# Walking an antibody across a BRCT domain

The binder covers a patch on the BRCT domain of DNA ligase from Sorangium cellulosum, formed by the domain's N-terminal loop, its C-terminal helix and tail, and the strands beside them.

Target: EAEGPLAGLTFCFTGAGARPRGELTHLVESSGGRVLNSVTKELNYLVIADVASTSSKAVKARKYGTKLITEDDLDKLIAERRGG

Starting antibody Fv: VH: QVQLQQSDAELVKPGASVKISCKASGYDVTLYNMHWVKQKPEQGLEWIGYIIPDRGTTKYNEKFKGKATLTADKSSSTAYMQLNSLTSEDSAVYFCKMQWGGYWGQGTTLTVSS VL: DIVMTQSQKFMSTSLGNRVSVTCKASQNVNDYLAWFQQKPGQSPKTLIYSATTRASGVPDRFTGSGSGTDFTLTINNVQSEDLAEYFCQQYYRAPRTFGGGTKLEIK

Structure prediction before any mutation:
């Protein structure tokens, strides 16, 4: 079990993004992260297609202070964390 | 500018507990795992574990379960390591280290002496 | 646990020379390998991560090579300030483990 750059971090997705949900799930998991089906207080990041989203997940995330990031932000996060 | 500032050296008696702090500045502490490392002159470096300050998720080297407890206070950007039931084998320099970017604290020397 | 072995505990060299510090992993760690420099009385400093990538501010005379199980840190044009102990570390799988260190002496 490799750690990977996202080790210890949890992610959830909402909305239709540029990439298929399965591809995004694979990206997170292959980078050592975990994908959750819902927004809970333990969630680190909600990956959101549109920062203005009013989805139920986005509302919960804002309520819990969960970090909201885009798909591009996810790519940047992985690149930044690659260095050990 | 990333900085990790650790608490001062400790001289303690066997059986006591100690809590070492590591205050982070210059970055969002919630974004990166904070690692702890033990160094003894004769035995090299040992990884103790990490904490992710955002939600308090921890992972421990099995050798240190029960010995070390990692916590964090994200409002003060400070990670902590408590060491319990101290013996002379716990005398060492302890470092905190930010997971990515290669930044280390200056080290905290713990001396356990009767 | 993945054991990291640095077979040379001590190395001695002269200014301007080239030295190589080796590190072997007991199993494949891909490129999840870092090199650290520790000068006497100081905390470690990261030199190399991902086996070959220099950390910010590290002189280009330090280079890392290898992948899988066999890794090398090469110091070209050795300078007096390179007097230090050098450690490798794998971060492929927990527990993260370090090599035993190689102390470089400069005449």
């Amino acid at each position: 079990e490799a750690e990977g750059p996202l080790a210890g971090l949890t992610f959830c997705f909402t909305g239709a993004g540029a990439r298929p949900r399965g591809e995004l799930t694979h990206l997170v998991e292959s980078s050592g992260g975990r994908v959750l089906n819902s927004v809970t207080k333990e969630l680190n990041y909600l990956v959101i297609a549109d920062v203005a989203s009013t989805s139920s997940k986005a509302v919960k995330a804002r309520k819990y202070g969960t970090k909201l990031i885009t798909e591009d932000d996810l790519d940047k996060l992985i690149a930044e964390r690659r260095g050990g | 500018q990333v900085q990790l500032q650790q608490s001062d050296a400790e001289l303690v008696k066997p059986g006591a507990s100690v809590k070492i702090s590591c205050k982070a500045s210059g970055y969002d502490v919630t974004l990166y795992n904070m690692h702890w490392v033990k160094q003894k002159p004769e035995q090299g470096l040992e990884w103790i574990g990490y904490i992710i300050p955002d939600r308090g998720t921890t992972k421990y080297n099995e050798k240190f379960k029960g010995k070390a407890t990692l916590t964090a206070d994200k409002s003060s950007s400070t990670a902590y390591m408590q060491l319990n039931s101290l013996t002379s084998e716990d005398s060492a320099v302890y470092f905190c280290k930010m997971q990515w970017g290669g930044y280390w604290g200056q080290g905290t020397t713990l001396t356990v002496s009767s | 646990d993945i054991v990291m072995t640095q077979s040379q505990k001590f190395m001695s060299t002269s200014l301007g020379n080239r030295v190589s510090v080796t590190c072997k992993a007991s199993q494949n760690v891909n490129d999840y390998l870092a090199w650290f420099q520790q000068k006497p009385g100081q905390s470690p400093k990261t030199l190399i991560y991902s086996a070959t990538t220099r950390a910010s501010g590290v002189p280009d005379r330090f280079t890392g090579s290898g992948s899988g199980t066999d890794f090398t840190l090469t110091i070209n044009n050795v300078q007096s300030e390179d007097l230090a102990e050098y450690f490798c570390q794998q971060y492929y799988r927990a527990p993260r483990t370090f090599g035993g260190g190689t102390k470089l002496e400069i005449k």

Residues are numbered sequentially along each chain. All structures and binding effects here are computed rather than measured. Each design is made from the current lead, initially the starting antibody.

## Facing the target's loop and tail

The first design combines heavy-chain I52T + light-chain Y32D. I52 rests on target G8 and L9, while Y32 grazes G4 and P5. Built from the current lead, this variant is predicted to be a far weaker binder. No reliable pose emerges. Lost nonpolar packing may contribute, but the swaps cannot be separated.

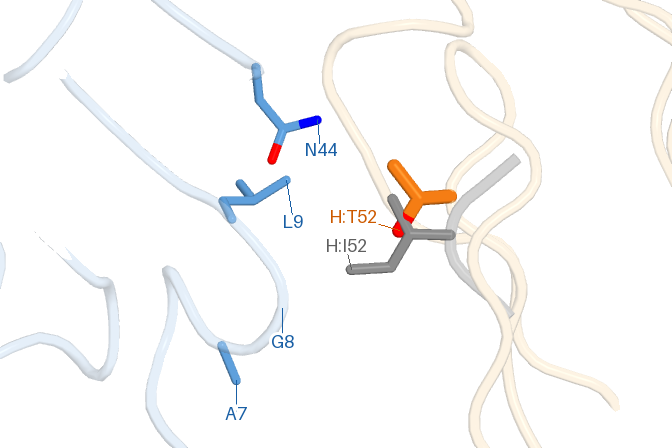
Heavy-chain I52T near target G8 and L9, with the old side chain gray, the new one orange and target residues blue. Throughout, dashed lines are the polar contacts of just the one model drawn; some don't hold up in repeat predictions, and the text doesn't count them.

Next comes heavy-chain T30Q + T57G + light-chain Y91T. T30 hydrogen-bonds to target K67, T57 brushes G8, and Y91 lies against G84. Predicted affinity falls sharply. The model cannot place the binder confidently, leaving the cause open.

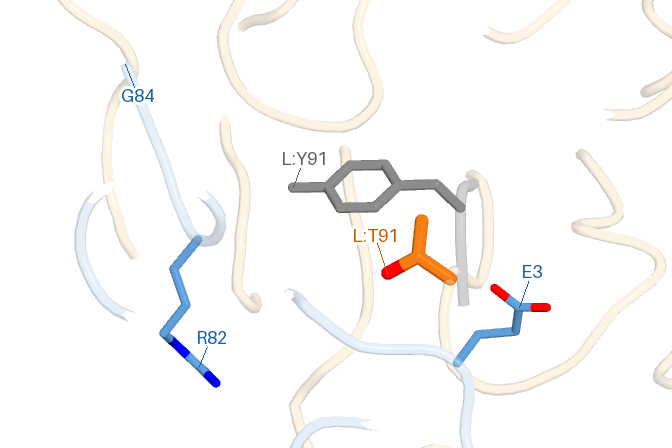
Light-chain Y91T near target E3, R82 and G84.

Light-chain Y49E + Y91R replaces tyrosines lying on target G83 and G84, respectively. Carrying both, the binder forms a predicted interaction that roughly matches the current lead's, and the swaps are not kept. E49 only skims the tail, while R91 retains G84 and hydrogen-bonds to the G83 backbone. Heavy-chain W100 trades G83 for the E80 backbone. Gains and losses may cancel.

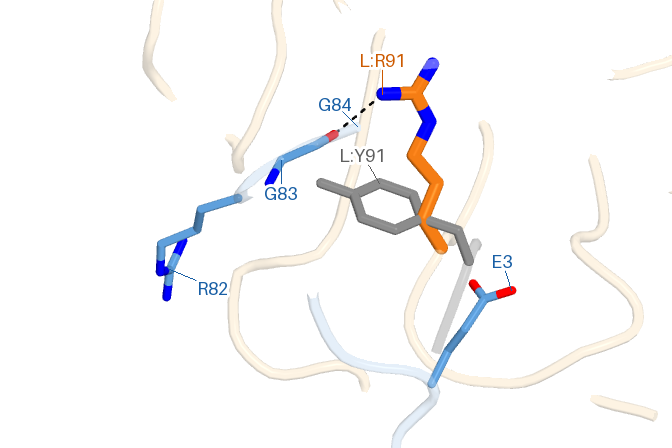
Light-chain Y91R near target R82, G83 and G84.

In heavy-chain G101H + light-chain Y32F + R96H, G101 has no steady contact and Y32 grazes target G4 and P5. R96 forms a salt bridge with E3 and a hydrogen bond to the G84 backbone. The variant is modelled as a much weaker binder, with no dependable pose. Losing the salt bridge is a plausible but unisolated cause.

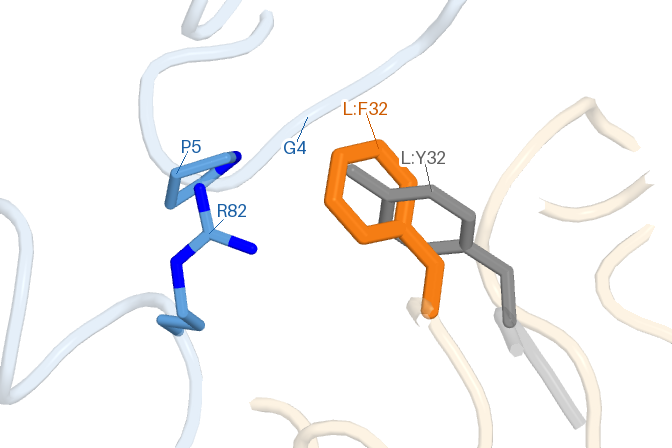
Light-chain Y32F near target G4, P5 and R82.

Heavy-chain I52F + G101N enlarges both the residue on target G8 and L9 and the glycine that lacks a steady contact. Expected affinity drops steeply. The pose is uncertain, and either swap could crowd its surroundings.

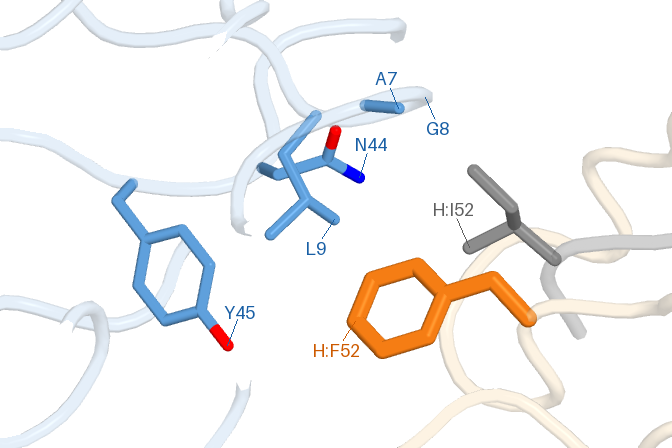
Heavy-chain I52F near target G8, L9 and Y45.

## Heavy-chain loops at the C-terminal helix and G8

Heavy-chain W100R replaces a CDR-H3 tryptophan that sits against target R81 and G83. With it, the predicted interaction is far stronger, and this design becomes the current lead. R100 forms a salt bridge with target E80, and heavy-chain R55 gains a hydrogen bond to the Y64 backbone. A long, positive side chain probably suits the acidic E80 better than a ring does.

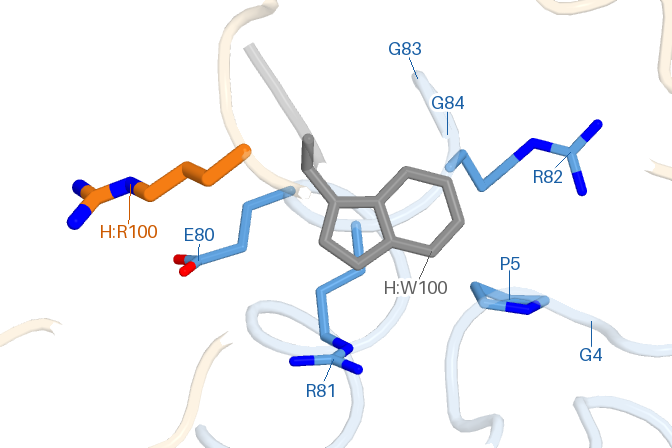
Heavy-chain W100R near target E80, R81 and G83.

Heavy-chain N33V changes a CDR-H1 residue that hydrogen-bonds to target R81 and the A7 backbone. This variant is predicted to bind far more weakly than the current lead, and finds no convincing pose. Valine's side chain cannot hydrogen-bond, so it probably breaks a link spanning both ends of the domain.

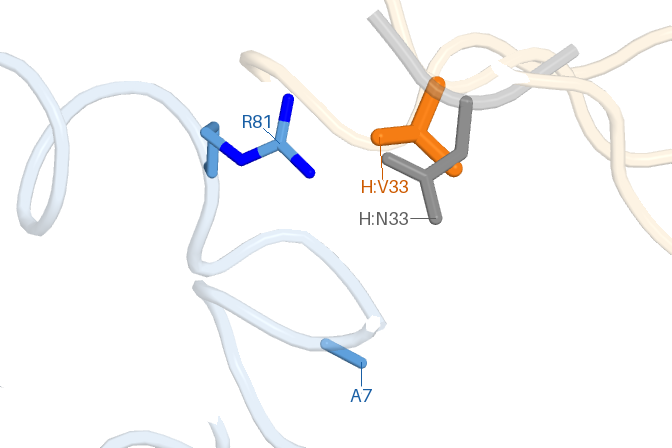
Heavy-chain N33V near target A7 and R81.

Heavy-chain T57L alters a CDR-H2 residue that just reaches target G8. Computed affinity goes down a long way. Leucine does settle against G8, but heavy-chain R55 loses its hydrogen bonds to T66 and the Y64 backbone. The added bulk may displace the loop.

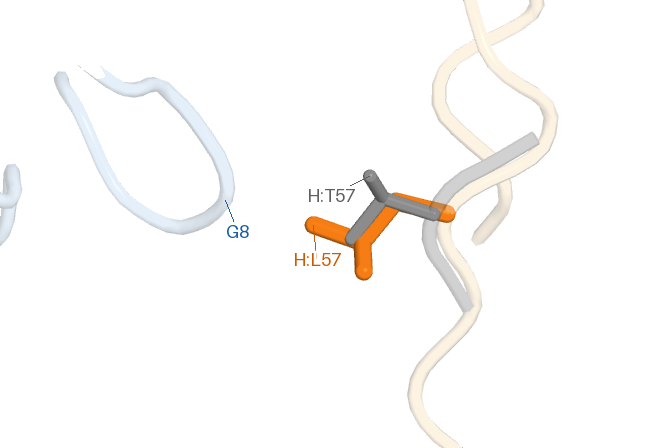
Heavy-chain T57L beside target G8.

Heavy-chain R100Y swaps the arginine paired with target E80. Carrying it, the binder forms a weaker predicted interaction than the current lead. Tyrosine leans on E80 without a salt bridge, and heavy-chain K97 loses the G84 backbone, although light-chain Y32 and S50 gain contacts with R82. Both aromatics tried here trail arginine, suggesting that charge matters.

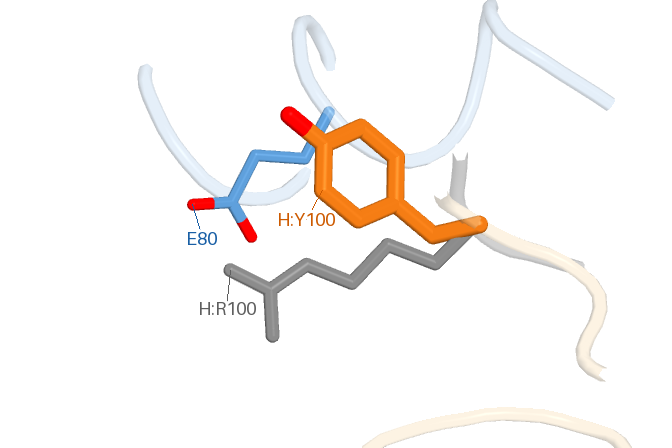
Heavy-chain R100Y beside target E80.

The next design is heavy-chain Y32F + H35Y + light-chain Y91D. Y32 hydrogen-bonds to target E80 and lies against E80 and R81, while H35 grazes G84. Y91 covers G84 and bonds to the R82 backbone. The variant is expected to be a far weaker binder. No trustworthy pose forms. Losing either tyrosine's contacts could contribute.

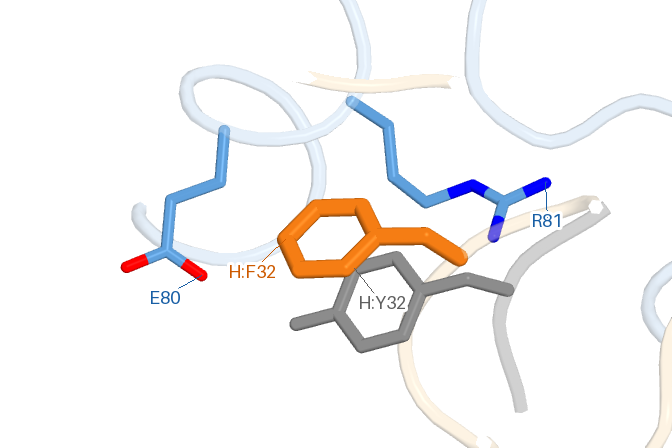
Heavy-chain Y32F near target E80 and R81.

## The N-terminus and the strands

Light-chain A94S changes a CDR-L3 residue in slight contact with target E3. Predicted affinity goes down. S94 lies against E1 and E3 and makes a backbone hydrogen bond with E1, while heavy-chain Y50 and K59 also gain contacts. However, heavy-chain D54, R55 and K97 lose hydrogen bonds to target N44, T66 and G84, respectively. The binder may shift toward the N-terminus at a net cost.

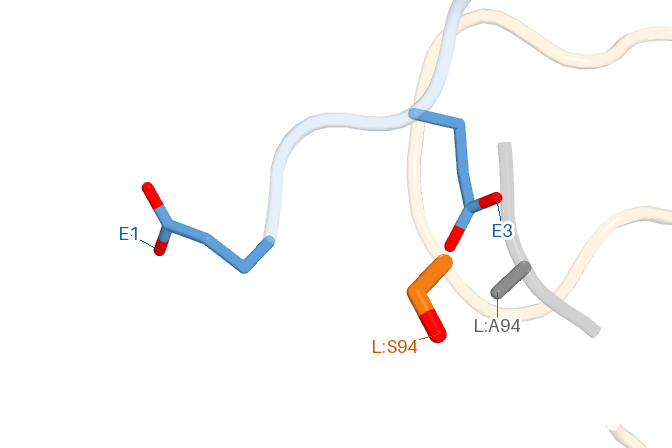
Light-chain A94S near target E1 and E3.

In heavy-chain L31E + light-chain Y49F, L31 nestles against target N44, Y45 and K67 and bonds to R81 through its backbone. Y49 rests on G83. With these swaps, the modelled interaction is weaker than the current lead's. E31 forms a salt bridge with K67, and F49 adds R82. Leucine's packing disappears, as do heavy-chain hydrogen bonds to N44 and T66, and the new charge pair apparently cannot compensate.

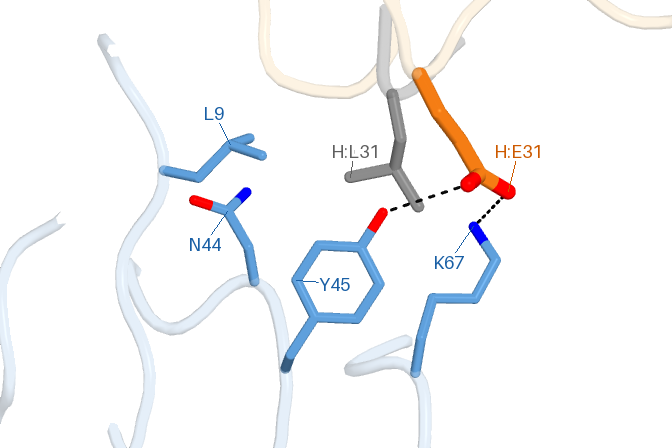
Heavy-chain L31E near target N44, Y45 and K67.

Heavy-chain L31A + Q99S + light-chain D31E changes that same leucine, a glutamine lying on target G84, and an aspartate salt-bridged to R82. This variant is predicted to be a much weaker binder. A31 keeps Y45 and its backbone bond but loses N44 and K67, S99 only skims the tail, and E31 has no steady contact. These losses probably add up.

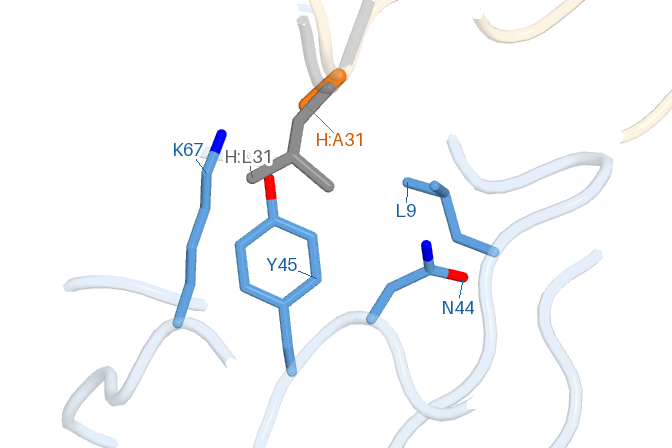
Heavy-chain L31A near target N44, Y45 and K67.

## CDR-H2 and CDR-L3

Next is heavy-chain R55K + light-chain Y91F. R55 hydrogen-bonds to target T66 and the backbones of K41, L43 and Y64. Y91 covers G84 and bonds to the R82 backbone. Predicted affinity goes up, making this the current lead. K55 keeps only K41, while F91 lies against G4, P5, R82 and G84 and makes a backbone bond with G4. Heavy-chain Y50 and K59 gain contacts along the N-terminal loop. Dropping the hydroxyl may let the ring settle between loop and tail, though neither swap is tested alone.

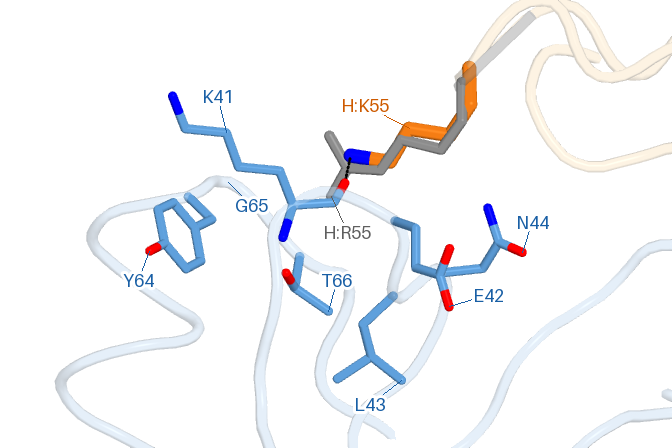
Heavy-chain R55K near target K41, L43, Y64 and T66.

Heavy-chain K55W + light-chain Y92H + A94S changes residues bonded to the target backbone at K41, E3 and E1, respectively. A94 also touches E3. Carrying these, the binder forms a stronger predicted interaction and becomes the current lead. W55 spreads over target L9, N44 and Y45, while heavy-chain L31 loses its packing there and on K67. H92 and S94 preserve their backbone bonds, and S94 adds packing on E1. Tryptophan covering a largely nonpolar patch is an appealing explanation, since A94S alone lowered predicted affinity earlier, but the credit remains shared.

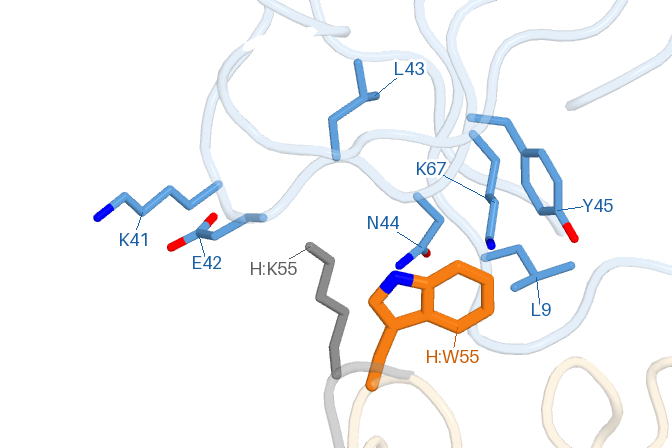
Heavy-chain K55W near target L9, N44 and Y45.

Heavy-chain I52G removes the side chain resting on target G8 and L9. The variant is modelled as a far weaker binder than the current lead, without a settled pose. This single swap suggests that isoleucine's packing anchors CDR-H2, consistent with the threonine and phenylalanine designs.

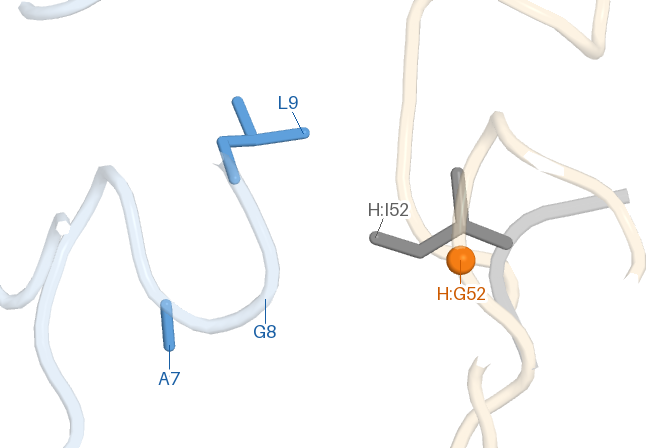
Heavy-chain I52G near target A7, G8 and L9.

In light-chain R93Y + S94E, R93 grazes target E1, A2 and E3, while S94 lies against E1 and E3 with a backbone bond to E1. Expected affinity goes down. Y93 makes little contact. E94 keeps serine's contacts but brings negative charge close to E3, and heavy-chain K59 loses its E3 salt bridge and A2 hydrogen bond. Repulsion at this acidic terminus is a likely contributor.

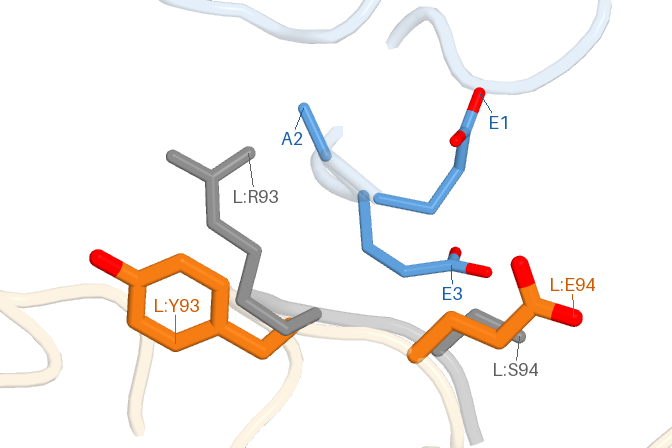
Light-chain R93Y + S94E near target E1, A2 and E3.

## What this target wants

The best design carries heavy-chain R55W + W100R + light-chain Y91F + Y92H + A94S. It has a confidently modelled interface and is predicted to bind far more strongly than the starting antibody.

Best design: VH: QVQLQQSDAELVKPGASVKISCKASGYDVTLYNMHWVKQKPEQGLEWIGYIIPDWGTTKYNEKFKGKATLTADKSSSTAYMQLNSLTSEDSAVYFCKMQRGGYWGQGTTLTVSS VL: DIVMTQSQKFMSTSLGNRVSVTCKASQNVNDYLAWFQQKPGQSPKTLIYSATTRASGVPDRFTGSGSGTDFTLTINNVQSEDLAEYFCQQFHRSPRTFGGGTKLEIK

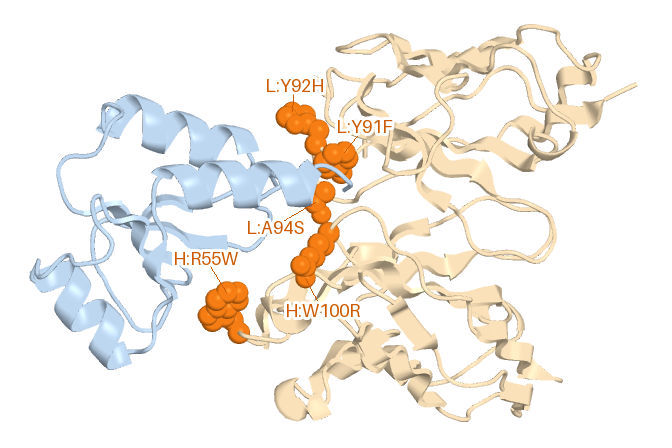
The whole final complex, with the target pale blue, the binder pale orange and side chains that differ from the start as orange spheres.

The predictions favor a binder that holds both ends of the domain together. Polar heavy-chain N33 links target A7 and R81, while heavy-chain Y32, K97 and Q99 hydrogen-bond along the C-terminal stretch. Arginine is the preferred residue tried at heavy-chain 100, although its E80 salt bridge is not a steady contact in the final model.

They also favor complementary charges, with heavy-chain K59 and light-chain R96 at target E3, and light-chain D31 at R82. Nonpolar packing comes from heavy-chain I52 on G8 and L9 and, on evidence from combined swaps, from aromatic rings at heavy-chain 55 and light-chain 91.

The predictions argue against stripping heavy-chain 52 of its side chain, making heavy-chain 33 nonpolar, enlarging heavy-chain 57 to leucine and, more tentatively, placing an acid beside target E3.